Side-chain swaps in a minibinder against a bacterial heme NO-binding domain

The target was a bacterial heme NO-binding domain-containing protein.

Target sequence: MYGMINKFISTTVINRYGQSAWDEIKTSLGDYESTFLEVQPYSDEVTFGIVGASVEHLNVDLAVFLRQMGEDWVKETSQGSYKEMYSLVSGGAFEFISNLNNMHQVISAQLEELVPPSFLCEKNDDGSITIHYHSSRDGLEPFVEGLLMGVCEHFNQPATVSTVKLRDENNPFSTFRIDFK

Starting binder sequence: LIKAFIKFMDAMEKYMEAFSKFLKVYKATGGKDTPELQKALEELKKAMKEFYKRFDKFAEEYAKALSQ

All structures and effects on binding described here were computed, and none was measured in an experiment.

The first mutant was M9Y+Y52D, and the takeaway was that predicted binding deteriorated sharply. In the starting binder, M9 on the first helix sat against the target's aromatic F8, W73 and F143, while Y52 on the second helix lay against target loop residues L114, P116 and P117. The mutant could not be placed reliably on the target. Tyrosine may have crowded the first site, or aspartate may have suited the nonpolar loop poorly, but the two effects could not be separated. The starting design remained the baseline.

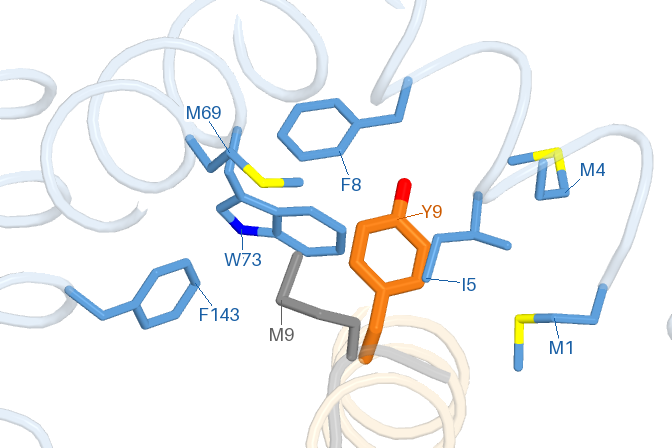
The M9Y site near target F8, W73 and F143, with the old side chain in gray, the new one in orange and target residues in blue. Here and below, any dashes link polar atoms that lie close in one sampled model; some don't hold up in repeat predictions, and the text doesn't count them.

Introducing L23M left predicted binding about the same. On the binder's first helix, leucine and methionine both touched target L88 and M103, which suggested that either medium-sized nonpolar side chain could cover this patch. The swap was not kept.

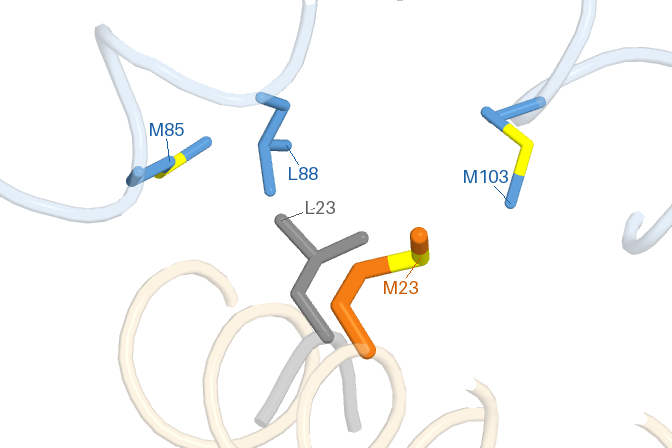
L23M beside target M85, L88 and M103.

For F55L+A59I, the direction of predicted binding was downward. On the binder's second helix, L55 still met target R137 and L140, and I59 reached R137 as well as L140. Elsewhere, binder E13 lost its hydrogen bond to target Y82, and binder Y52 lost contact with target P116. Shrinking one side chain while enlarging another a turn away may have shifted how the binder sat. The baseline was unchanged.

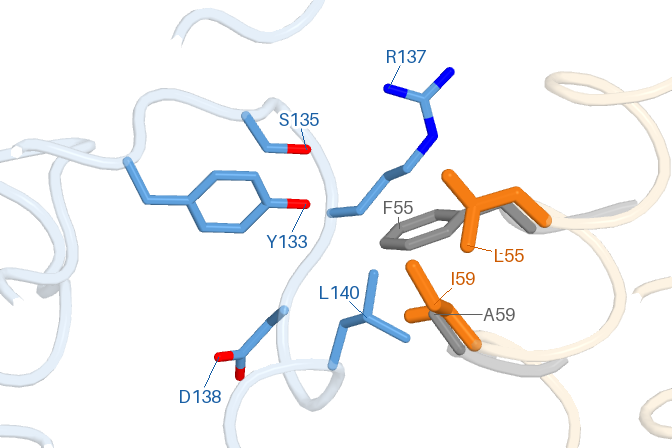
F55L+A59I with target Y133, R137, D138 and L140.

The takeaway for M16Q was that predicted binding improved. The methionine on the binder's first helix had been surrounded by target W73, T77, Y82, M85 and Y86. Glutamine kept much of that contact and added hydrogen bonds to W73, T77 and Y86. Tryptophan's ring NH and the hydroxyls of threonine and tyrosine can all pair with an amide, so the likely gain came from satisfying polar groups with a side chain of similar length. This mutant became the baseline.

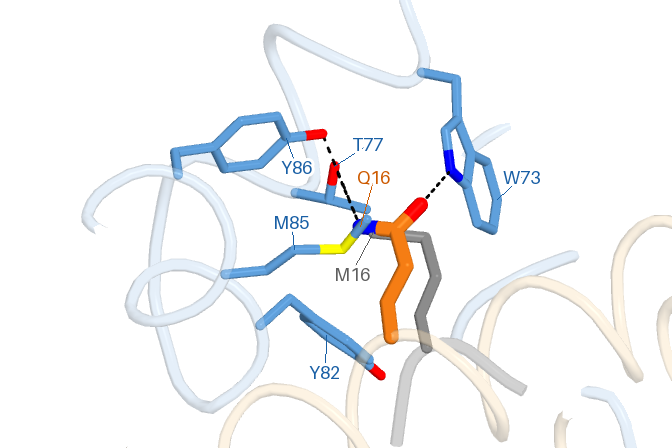
M16Q among target W73, T77, Y82, M85 and Y86.

Introducing E13D greatly lowered predicted binding. Aspartate on the first helix still touched target M4, W73 and Y82 and still hydrogen-bonded to Y82. However, binder Q16 lost its hydrogen bond to target T77, and binder Y15 and F19 lost contact with target M85 and L88, respectively. Reaching the same partners with a shorter side chain may have displaced the helix, although the contacts did not fully explain so large a drop. E13 stayed.

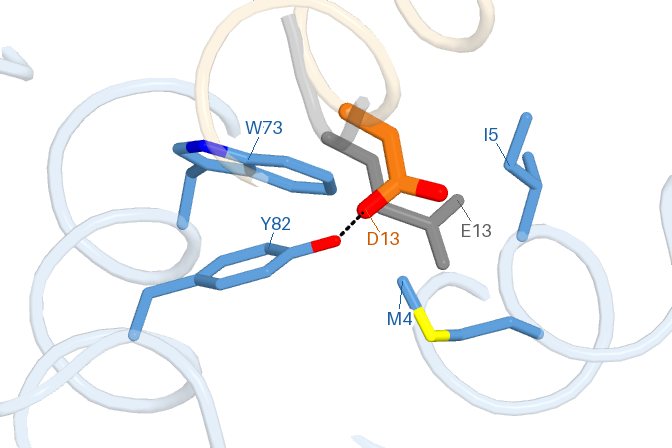
E13D next to target M4, I5, W73 and Y82.

With Y15E, modelled binding moved downward. The binder's first-helix tyrosine had touched target M85 and H104 and hydrogen-bonded to the histidine. Glutamate preserved that bond but lost M85, and binder Q16 and S20 lost hydrogen bonds to target T77 and the Y82 backbone. The ring's broad surface probably mattered in addition to its polar tip, and the baseline kept Y15.

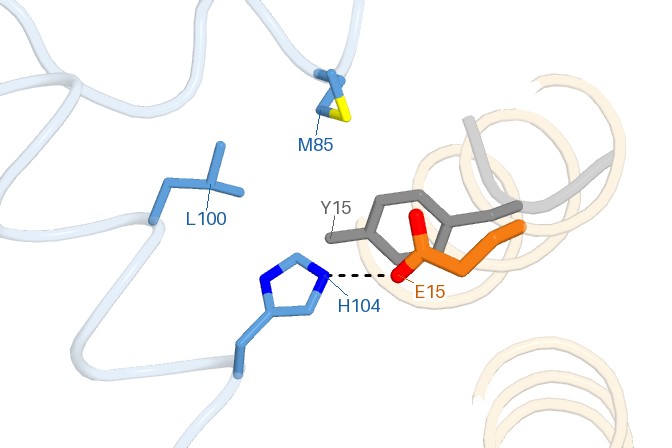
Y15E with target M85, L100 and H104.

For Y62F, the takeaway was a steep deterioration in predicted binding. Near the end of the second helix, binder Y62 had rested against target L62, L66, G139, L140 and P142. Phenylalanine retained all but P142. Since the swap removed only a hydroxyl, that group appeared important, but no hydrogen bond from it to the target was seen, and the size of the loss remained unexplained. The swap was dropped.

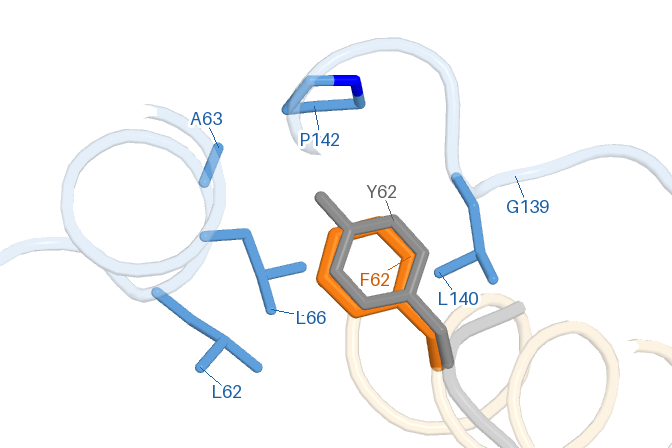
Binder swap Y62F against target L62, L66, G139, L140 and P142.

Introducing D56T lowered computed binding. Aspartate on the binder's second helix had hydrogen-bonded to target S136 and touched R137, whereas threonine kept only the R137 contact. Losing that bond, along with a negative charge beside an arginine, was a plausible cause. D56 was retained.

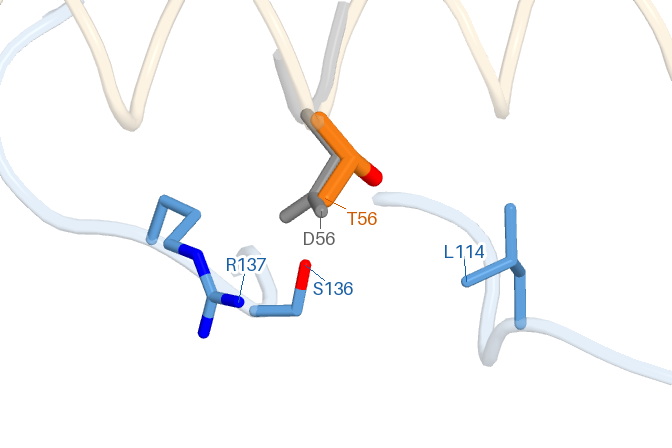
D56T near target L114, S136 and R137.

M9K sent predicted binding far downward. Binder M9 had nestled among target F8, W73 and F143, and with lysine there was no trustworthy bound arrangement to inspect. The two side chains are both long and flexible, so the likely problem was burying a charge in a nonpolar pocket. This single swap showed that position 9 was sensitive in its own right, and methionine stayed.

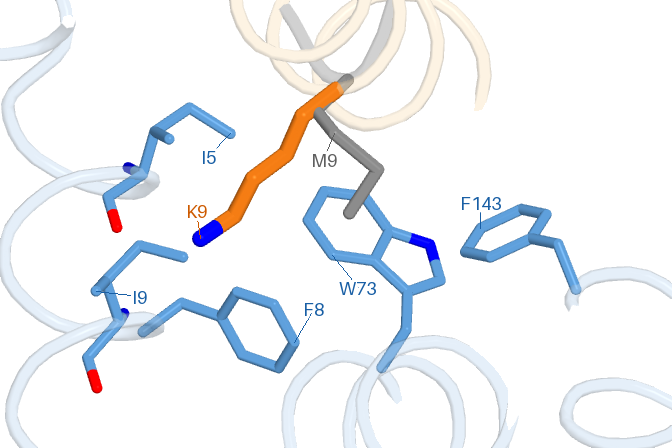
M9K laid onto the earlier design's pose, with target I5, F8, I9, W73 and F143.

The takeaway for F19L+K49R was weaker predicted binding. Binder F19 on the first helix had spanned target M85, L88, L100 and M103, but leucine reached only M85 and M103. On the second helix, position 49 touched target L114 with either lysine or arginine. Poorer coverage of the hydrophobic patch was the more visible explanation, though neither swap was tested alone. Neither was carried forward.

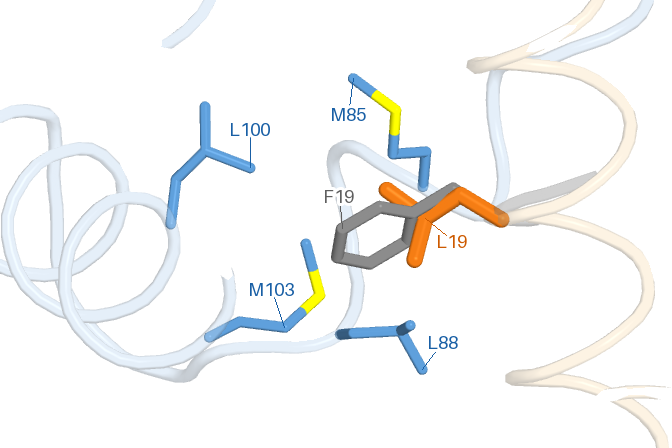
F19L facing target M85, L88, L100 and M103.

Introducing Q16K+K49Y lowered predicted binding severely. In the baseline, binder Q16 had hydrogen-bonded to target W73, T77 and Y86, and binder K49 had touched target L114. The mutant's placement was too uncertain to assign contacts. Lysine is charged and, unlike glutamine, cannot accept a hydrogen bond, so it may have disrupted that network, but K49Y could also have contributed. The baseline stood.

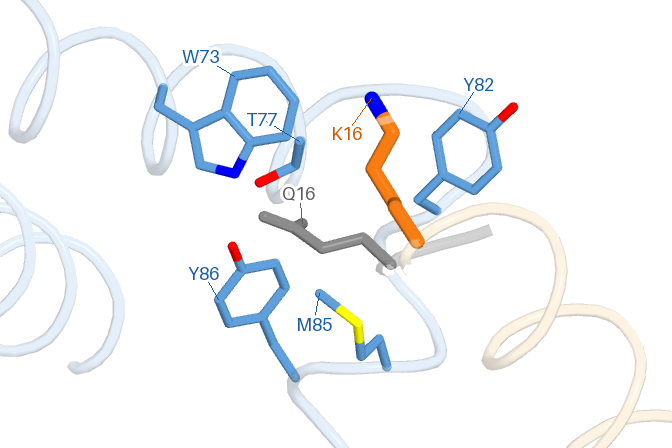
Q16K with target W73, T77, Y82, M85 and Y86.

For E13Q, expected binding pointed downward. Glutamine kept the contacts with target M4, W73 and Y82 but lost the hydrogen bond to Y82, and binder S20 lost its bond to that residue's backbone. Taken with E13D, this suggested that the site favored both glutamate's length and its carboxylate, since neither sufficed alone. E13 stayed again.

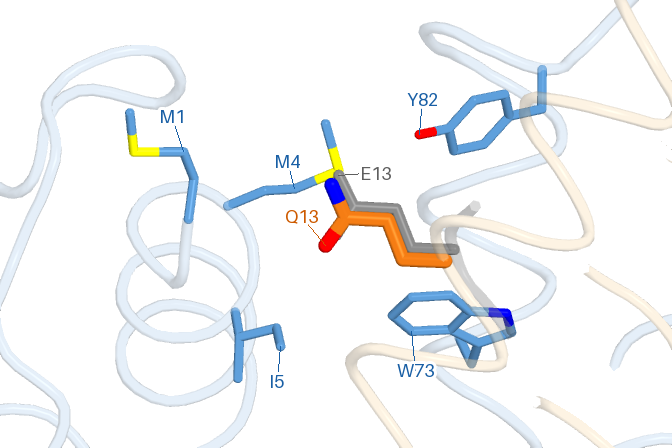
E13Q beside target M4, W73 and Y82.

With I6Y+D10N, the takeaway was much poorer predicted binding. Early in the first helix, binder I6 had fitted against target Y2, T47, F48 and V51. Tyrosine gave up Y2 and V51 and picked up target I5. Binder position 10 also left Y2 and only grazed I5, while binder L1 lost target L62. A bulky ring may have unsettled this end of the helix, though the asparagine's share was unknown. Both swaps were discarded.

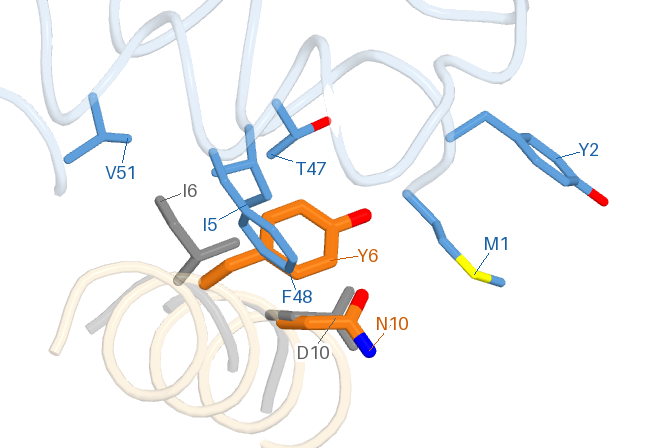
I6Y+D10N near target Y2, I5, T47, F48 and V51.

Introducing Y52F+F55W raised predicted binding. Binder F52 gave up tyrosine's hydrogen bond to target H104 but lay against H104, L114, P116 and P117. Binder F55 had touched target P117, S135 and L140. Tryptophan left S135, extended to target F119, Y133 and V144, and hydrogen-bonded to Y133. Its larger ring system seemed to fill a pocket more completely while supplying a polar partner, although the gain could be credited only to the pair. Both swaps entered the baseline.

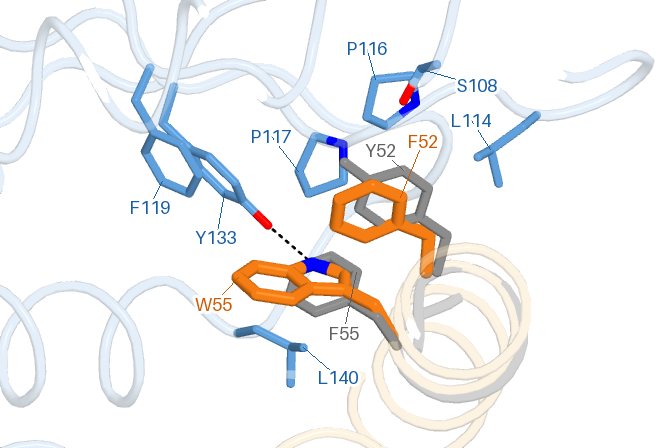
Y52F+F55W among target L114, P116, P117, F119, Y133 and L140.

For S20T+F52Y, the predicted direction of binding was downward. Binder S20 on the first helix had hydrogen-bonded to the target backbone at Y82, E84 and M85, whereas threonine merely brushed that stretch. The restored tyrosine at binder position 52 had the same neighbors as phenylalanine. Threonine's extra methyl group may have prevented a close approach, but a cost from the tyrosine could not be excluded. The baseline kept S20 and F52.

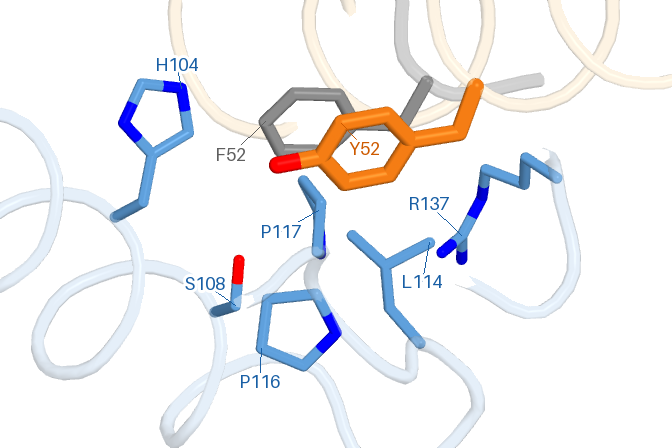
F52Y alongside target H104, L114, P116 and P117.

The takeaway for E60R was stronger predicted binding. Glutamate on the binder's second helix had formed a salt bridge with target R137, and arginine instead put a positive charge near it, which would ordinarily be unfavorable. Meanwhile, binder F8 gained contact with target L140 and binder A59 with target D138 and G139, although binder Y62 lost G139 and binder E17 lost a hydrogen bond to target S81. A closer fit along this target loop may have outweighed the costs, but the contacts at position 60 did not themselves explain the gain. E60R joined the baseline.

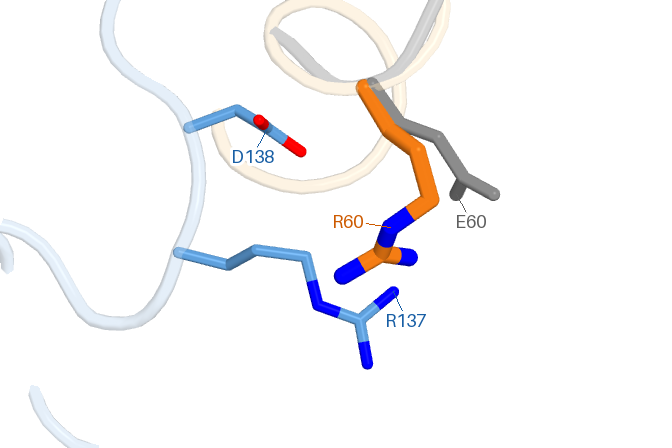
E60R next to target R137 and D138.

Introducing K24R left predicted binding essentially intact. Lysine on the binder's first helix had touched target E84, and arginine added a salt bridge to it. However, binder K27 lost its own bridge to E84 and its hydrogen bond to the backbone of target S87. One basic residue seemed simply to take over from another, and the swap was not adopted.

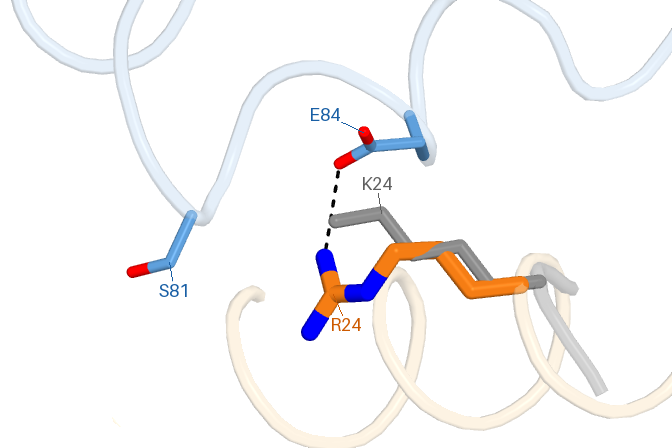
K24R with target S81 and E84.

The best design overall carried M16Q+Y52F+F55W+E60R. It was predicted to bind far better than the starting design, with a confidently modelled interface.

Final binder sequence: LIKAFIKFMDAMEKYQEAFSKFLKVYKATGGKDTPELQKALEELKKAMKEFFKRWDKFAREYAKALSQ

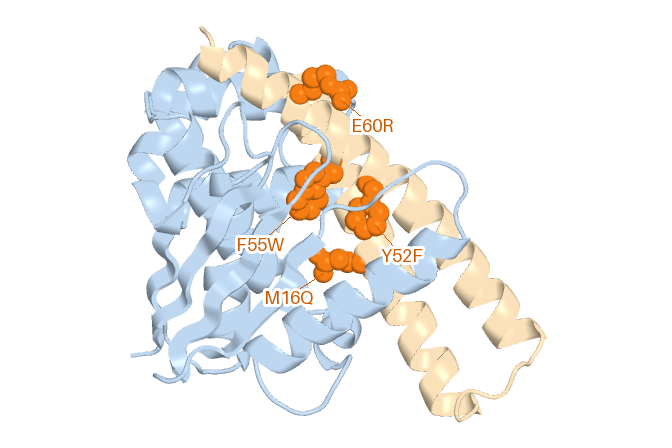
The whole final complex, with the target in pale blue, the binder in pale orange and side chains that differ from the start as orange spheres.

The predictions favored two helices presenting a broad hydrophobic face with precisely placed polar groups. On the binder's first helix, that meant a branched nonpolar I6 against target F48 and V51, an uncharged, flexible M9 in the aromatic pocket, and rings at 15 and 19 near target M85. The preferred polar residues were a full-length glutamate at 13 for target Y82, a neutral amide at 16 for target W73, T77 and Y86, and a small serine at 20 against the target backbone.

On the second helix, the predictions favored F52 against the target's P116 and P117, W55 reaching target F119 and Y133, a small A59, aspartate at 56 beside target S136, arginine at 60 and tyrosine at 62. The preferences at binder positions 6, 19, 20, 52, 55 and 59 rested on paired swaps and were less certain, while 23 and 24 tolerated conservative changes. The modelled results argued against putting lysine into the pocket around position 9 and probably 16, trimming the aromatic side chains, shortening or neutralizing E13, and removing the hydroxyl of Y62.